Side-chain replacements in a nanobody against signal peptidase I

The target was signal peptidase I from Mycoplasmopsis columboralis, a member of the enzyme family that cuts signal peptides from exported proteins. The sequence used may represent only one domain.

Target sequence: MLPTFKNKENYLIWKTKNVSVGDVIVFSKSDHVVIKKIVAGPHDVIEISENKILVNSIDISEYFIFDNLKQDHLQIKVPEDKYFVLGTNLPKSIDSRSFGFLTQQDIIGKIMFKVS

The site centred on a strand running from N10 to K15. One face carried Y11 and I13, near the hydrophobic V26, V33 and I35. The other carried L12 and W14, near the C-terminal stretch from M112 to S116. The binder was a nanobody, numbered here sequentially rather than by an antibody scheme.

Starting nanobody: QVQLVETGGGLVQAGGSLRLSCAASGRTFSRLFVAWFRQAPGTEREFVALIASSGGTVYADSVKGRFVISRDNDKNMAYLQMNSLKSEDTAIYYCGAVRARSRFIYIDENDFDYWGQGTQVTVSS

In silico complex, binder last:
Amino acid sequence: MLPTFKNKENYLIWKTKNVSVGDVIVFSKSDHVVIKKIVAGPHDVIEISENKILVNSIDISEYFIFDNLKQDHLQIKVPEDKYFVLGTNLPKSIDSRSFGFLTQQDIIGKIMFKVS
Amino acid sequence: QVQLVETGGGLVQAGGSLRLSCAASGRTFSRLFVAWFRQAPGTEREFVALIASSGGTVYADSVKGRFVISRDNDKNMAYLQMNSLKSEDTAIYYCGAVRARSRFIYIDENDFDYWGQGTQVTVSS
């Protein structure tokens, strides 16, 4: 889940490379701090279409916004030591569908908690 | 520009309680995020608890339900009430502080601007 910069909330970031599927992580891209959710890890199979996301045949679509998403069907097996990340708002997110996989080395940390 | 001094450490039996205090100098205490970290010999400094400038709190899983962090901005003080102490709580406890520069506060010792000298807590069984 990506916060807007206009929220008054602060995010506590645990600096770590030890991450798992389901974590919301922070990494650096083109001088920007980027937040995305790890949806698939090494050897996982992710399928993405205009209205559905499956990981190892488990439907995780409810966690995402599709909003008339234009998306060719993709089926991708995640390589060893790699991670596939998505933003919650699929039509507006630039994520692994565009820039490919992340490695542990790309990761700054994971979000522990929002604090106001 | 901010100086932190911890007090209240000591020797306590398992199951007992201890209250640590962090006294801050300077005029900007109310704007600081304050955290307690601890370090046992041979380990890295580990996060214990944080209190935001706004008063929101967060705890490490290992202390949740036993420790309570609080602050008194009028006195420039932060506190860590430690209850139901266990031998694994034995460590040097450090008060750290940082002013938010963005919406992201990194829980890592290298990202805190101010540190106290530490206070020893020893829990005997």
């Amino acid at each position: 889940m990506l916060p807007t910069f206009k929220n008054k909330e602060n995010y506590l970031i645990w600096k770590t490379k030890n991450v798992s599927v389901g974590d919301v992580i922070v990494f650096s891209k083109s001088d920007h701090v980027v937040i995305k959710k790890i949806v698939a890890g090494p050897h996982d199979v992710i399928e993405i279409s205009e209205n559905k996301i499956l990981v190892n045949s488990i439907d995780i679509s409810e966690y995402f916004i599709f909003d008339n998403l234009k998306q060719d069907h993709l089926q991708i097996k995640v390589p060893e030591d790699k991670y596939f990340v998505l933003g919650t708002n699929l039509p507006k997110s630039i994520d692994s569908r565009s820039f490919g996989f992340l490695t542990q080395q790309d990761i700054i940390g994971k979000i522990m908690f929002k604090v106001s | 520009q901010v100086q932190l001094v911890e007090t209240g450490g000591g020797l306590v039996q398992a199951g007992g309680s201890l209250r640590l205090s962090c006294a801050a100098s300077g005029r900007t205490f109310s704007r600081l995020f304050v955290a307690w970290f601890r370090q046992a010999p041979g380990t890295e400094r580990e996060f214990v608890a944080l209190i935001a400038s706004s008063g929101g709190t967060v705890y490490a899983d290992s202390v949740k339900g036993r420790f309570v962090i609080s602050r008194d901005n009028d006195k420039n003080m932060a506190y860590l009430q430690m209850n139901s102490l266990k031998s694994e709580d034995t460590a040097i406890y450090y008060c750290g502080a940082v002013r938010a520069r963005s919406r992201f506060i990194y829980i890592d010792e290298n990202d805190f601007d101010y540190w106290g000298q530490g206070t020893q807590v020893t829990v005997s069984s």

All structures and effects described here were computed rather than measured. In the starting model, CDR3 lay along the target strand, with backbone hydrogen bonds from binder R103, I105 and I107 to target Y11 and I13. Each design was made from, and compared with, the best sequence so far, called the template.

The first design, L50F in CDR2, was predicted to diminish binding. The leucine had rested against target L12, whereas the phenylalanine variant could not be placed on the target with confidence. Both side chains are hydrophobic, so the larger, more rigid ring may have been a poor fit for the space.

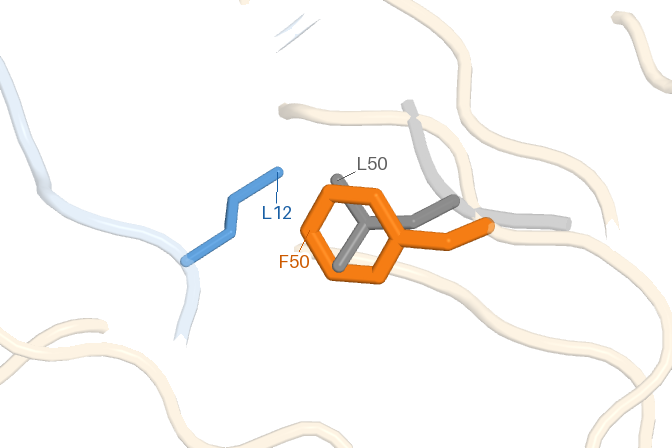
The L50F replacement beside target L12, with the old side chain in gray, the new one in orange and target residues in blue. Dashes in these pictures mark polar contacts in a single prediction; the text goes by what most predictions agree on, which may be fewer bonds.

With F104M in CDR3, predicted affinity decreased. F104 had covered a hydrophobic patch formed by target Y11, I13, V33 and I35. No reliable arrangement emerged for the variant, but a slender, flexible methionine would probably cover such a patch less well than a flat ring.

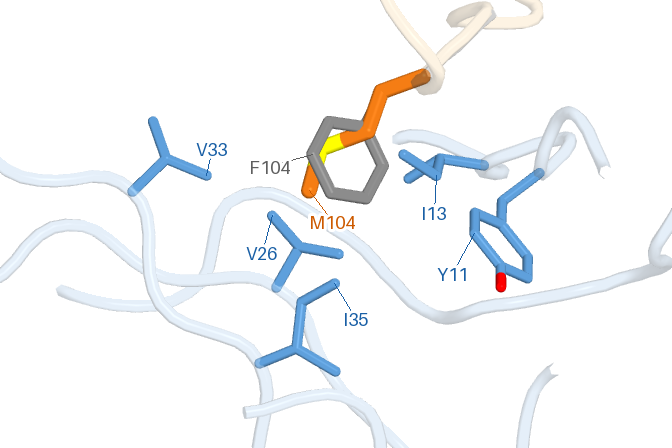
F104M with target Y11, I13, V26, V33 and I35.

The replacement L50R was predicted to destabilize the complex severely, and its binding geometry was uncertain. Arginine put a long, charged side chain where leucine had met the nonpolar target L12. Taken with L50F, this suggested that the position suited a compact hydrocarbon.

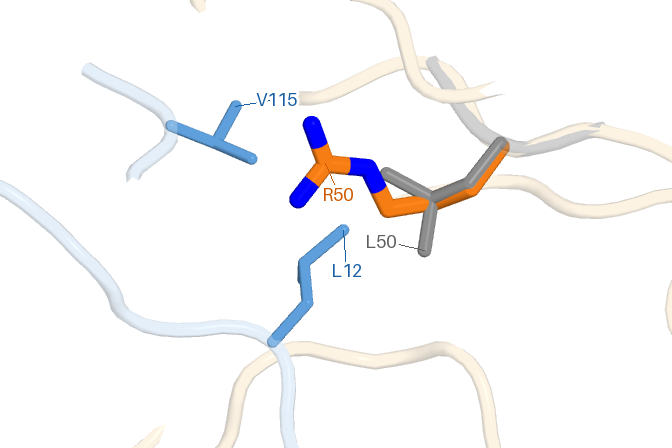
L50R laid onto the template's pose, with target L12 and V115.

Predicted affinity fell sharply with I105F. This CDR3 isoleucine had paired its backbone with target Y11 and I13 while its side chain touched L12. The variant had no dependable model. Phenylalanine has the same backbone groups, so the likely difficulty was a bulkier side chain disturbing the close approach of the strands.

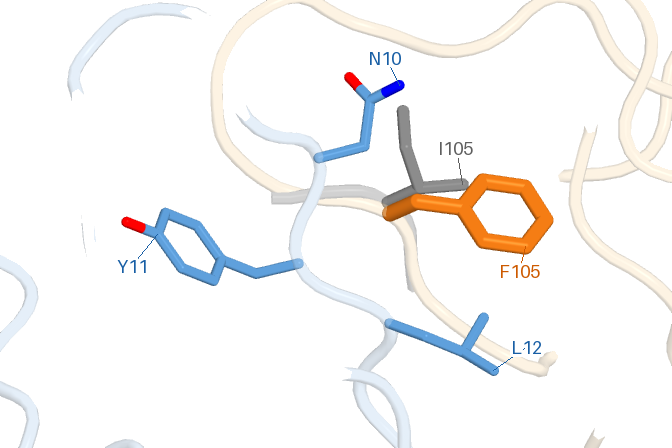
I105F with target N10, Y11 and L12.

R103S, also in CDR3, was predicted to diminish binding greatly. The arginine had lain against target F5 and hydrogen bonded to the backbone of F5 and N7, besides pairing its own backbone with Y11. Serine was presumably too short to reach as far, although the variant's position was too uncertain to show this.

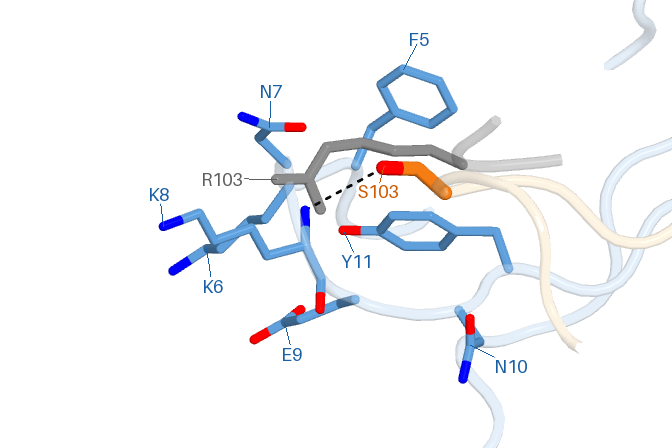
R103S with the target segment from F5 to Y11.

The CDR2 replacement V58Y was predicted to stabilize the complex. Valine had touched target L12 and F113, and tyrosine kept both while extending to M112 and K114. Its neighbours also engaged: binder T57 formed a backbone hydrogen bond with target V115, Y59 leaned on V115, and A60 met W14. The hydrogen bond from binder S54 to target S116 was lost, as was the contact of binder I107 with W14. The broad ring appeared to draw CDR2 against the target's C-terminal stretch, and this design became the template.

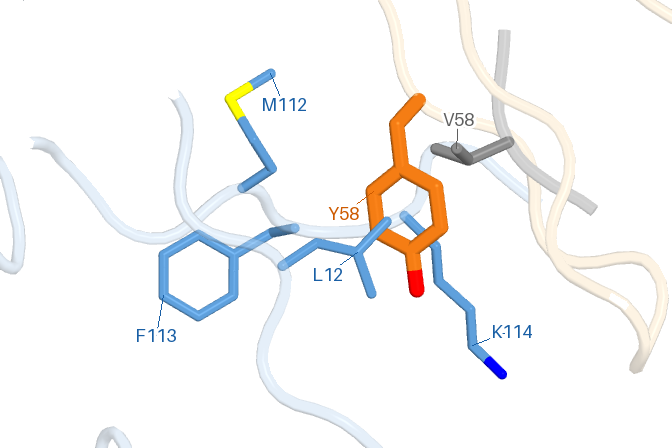
V58Y with target L12, M112, F113 and K114.

Y106G in CDR3 left predicted affinity essentially unchanged. The tyrosine had lain across target I13 and K15, which glycine only grazed. The nanobody shifted, bringing binder Y58, R103 and F104 against target V115, N10 and V26, respectively. It gave up the contacts of binder F33 with N10 and F47 with W14, along with the T57 hydrogen bond. Gains and losses seemed to balance, and the template kept Y106.

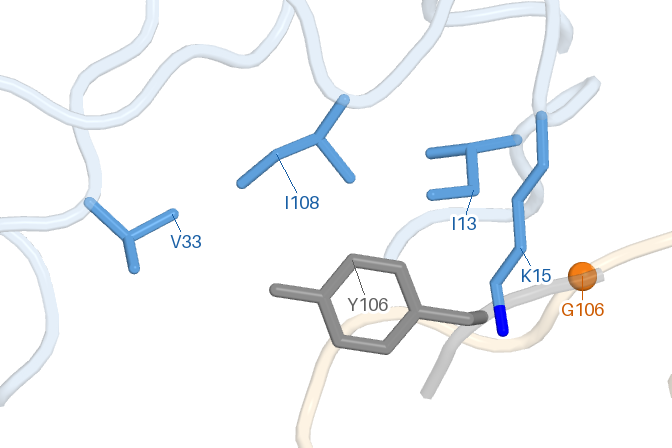
Y106G with target I13, K15, V33 and I108.

Introduced into the template containing Y58, R103S was predicted to destabilize the complex greatly, again with no trustworthy placement. Here the arginine had been lying against target Y11 and pairing with its backbone, without the earlier bonds to F5 and N7. Those particular bonds therefore could not explain both results, and the long side chain may have served more generally to brace this end of the strand.

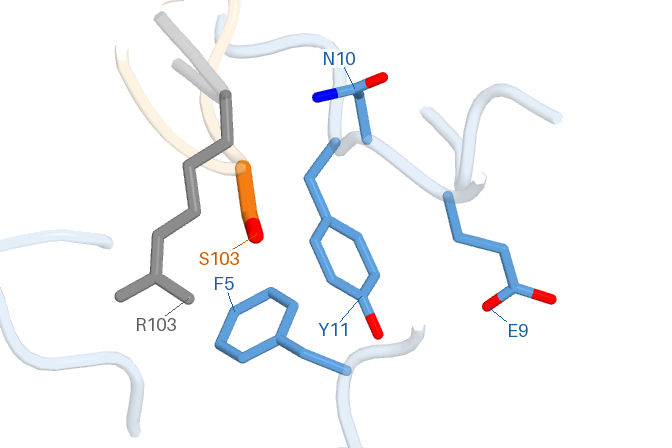
R103S with target F5, E9, N10 and Y11.

Y58E was predicted to diminish binding. Glutamate still reached target L12 and M112 but lost F113 and K114, and the contacts made by binder T57, Y59 and A60 disappeared. A smaller, charged side chain was apparently a poor substitute for a ring on this largely nonpolar surface.

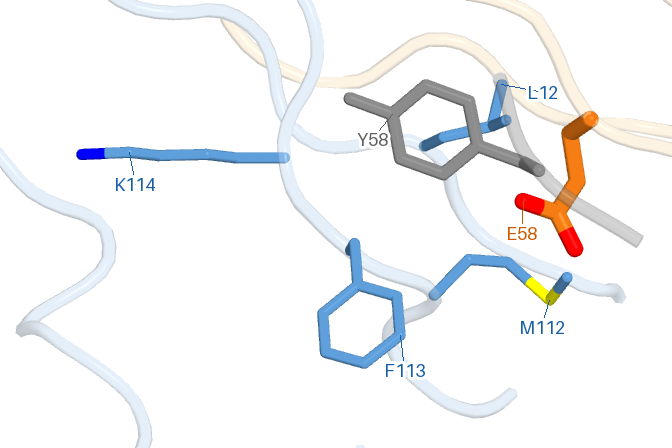
Y58E with target L12, M112, F113 and K114.

A large decrease in predicted affinity followed D108L in CDR3. The aspartate had sat against target K15, and the leucine variant did not settle into a credible complex. Leucine removed a negative charge near the lysine and offered no side-chain hydrogen bonding, and either loss might have mattered.

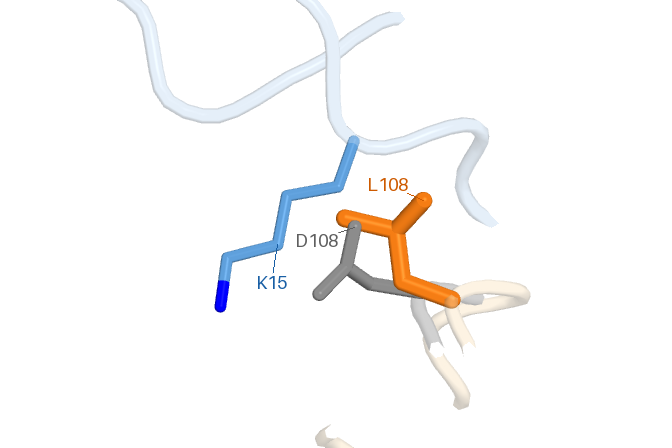
D108L beside target K15.

Together, S54K in CDR2 and D108R were predicted to destabilize the complex severely. S54 had made no lasting target contact in this template, while D108 had touched target K15. Placing arginine near that lysine could have caused repulsion, but with two replacements and no reliable geometry, the effect could not be assigned to either.

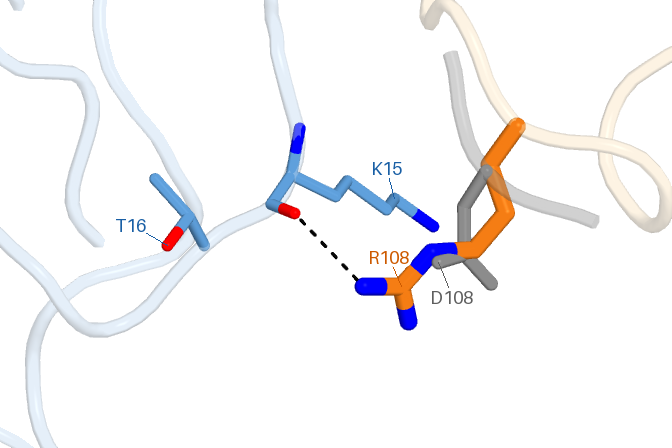
D108R, from the design also carrying S54K, with target K15 and T16.

Predicted affinity decreased when Y58K was combined with F104N. K58 retained target M112 and F113 but lost L12 and K114. N104 hydrogen bonded to the backbone of target Y11 and touched I13, but no longer reached I35. As the nanobody shifted, binder F33 moved from target N10 to F113 and V115, F47 met M112, and T57 and Y59 let go of V115. Both replacements exchanged a ring for a polar side chain at a hydrophobic surface, so either could have contributed.

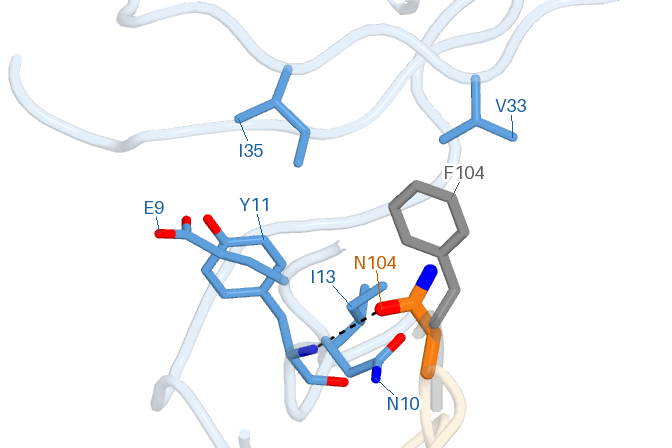
F104N, from the design also carrying Y58K, with target E9, N10, Y11, I13, V33 and I35.

The pairing of Y106G with D108R was predicted to boost binding. G106 again had little contact with target I13 and K15. R108, in place of an aspartate against K15, lay on target W14 and hydrogen bonded to the K15 backbone. The nanobody shifted so that binder F104 gained target V26, I107 regained W14, and D111 pressed against K15. Binder F47 lost W14, Y58 lost M112, and the T57 hydrogen bond disappeared.

Since Y106G alone had been neutral, the arginine appeared to be useful in the presence of glycine. It had fared very differently alongside Y106 and K54, so removing the tyrosine may have allowed the loop to position it. D108R was never examined alone, which left this explanation tentative. Both replacements entered the template.

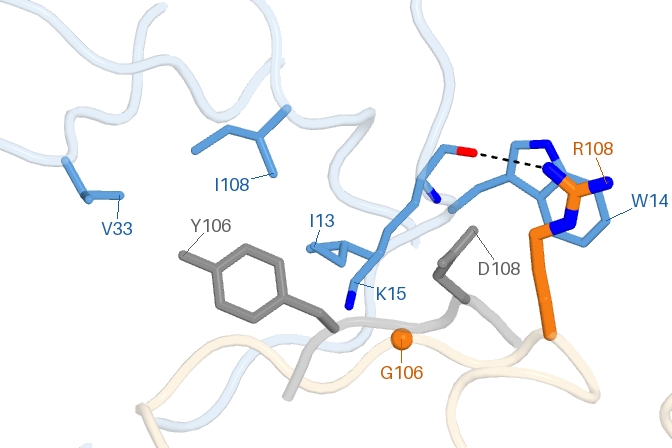
Y106G and D108R with target I13, W14, K15, V33 and I108.

The design combining Y58V and F104Y was predicted to diminish binding greatly. V58 kept the tyrosine's contacts with target L12 and F113 and added V115, while binder F47 gained L12. Y104 kept target Y11, I13, V26, V33 and I35, losing only target I111. These modest differences did not explain so large an effect. Reversing the earlier V58Y gain and bringing a hydroxyl into a hydrophobic patch were both plausible costs, but they could not be separated.

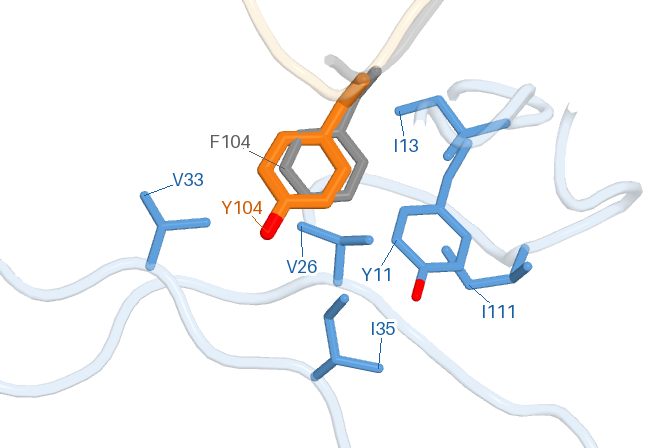
F104Y, from the design also carrying Y58V, with target Y11, I13, V26, V33, I35 and I111.

S54K, made on its own, was predicted to stabilize the complex. In this template the serine had hydrogen bonded to the backbone of target S116, whereas the lysine made no persistent target contact. The contacts thus gave no explanation for the gain. The replacement was kept, and it showed that K54 was not unfavorable in every background.

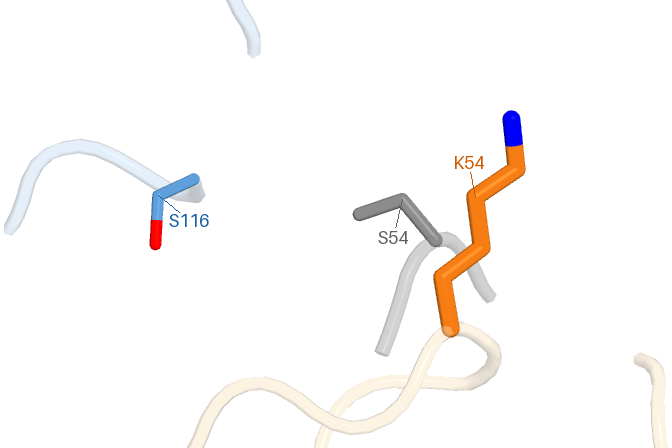
S54K near target S116.

The best design overall carried S54K, V58Y, Y106G and D108R. Its predicted affinity was far higher than that of the starting nanobody, although its modelled interface was only moderately certain.

Final nanobody: QVQLVETGGGLVQAGGSLRLSCAASGRTFSRLFVAWFRQAPGTEREFVALIASKGGTYYADSVKGRFVISRDNDKNMAYLQMNSLKSEDTAIYYCGAVRARSRFIGIRENDFDYWGQGTQVTVSS

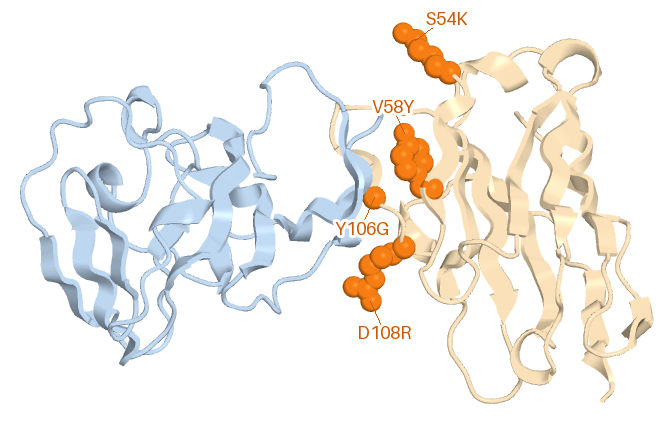
The whole final complex, with the target in pale blue, the binder in pale orange and the side chains that differ from the start as orange spheres.

For this target, the predictions favored a CDR3 that paired its backbone with target Y11 and I13 through binder positions 103, 105 and 107. They favored a long arginine at 103 and phenylalanine at 104, covering the patch of target Y11, I13, V26, V33 and I35. Around target L12 they favored the aliphatic binder residues L50 and I105, with tyrosine at 58 reaching toward F113. Near target W14 and K15, the preferred arrangement was arginine at 108 together with glycine at 106, while binder D111 formed a salt bridge to K15. Lysine at 54 was favored in that setting, for no evident structural reason.

The predictions argued against phenylalanine at 50 or 105, charge at 50, glutamate at 58, serine at 103 and leucine at 108. No design that replaced F104 was favored, although only methionine was examined there on its own.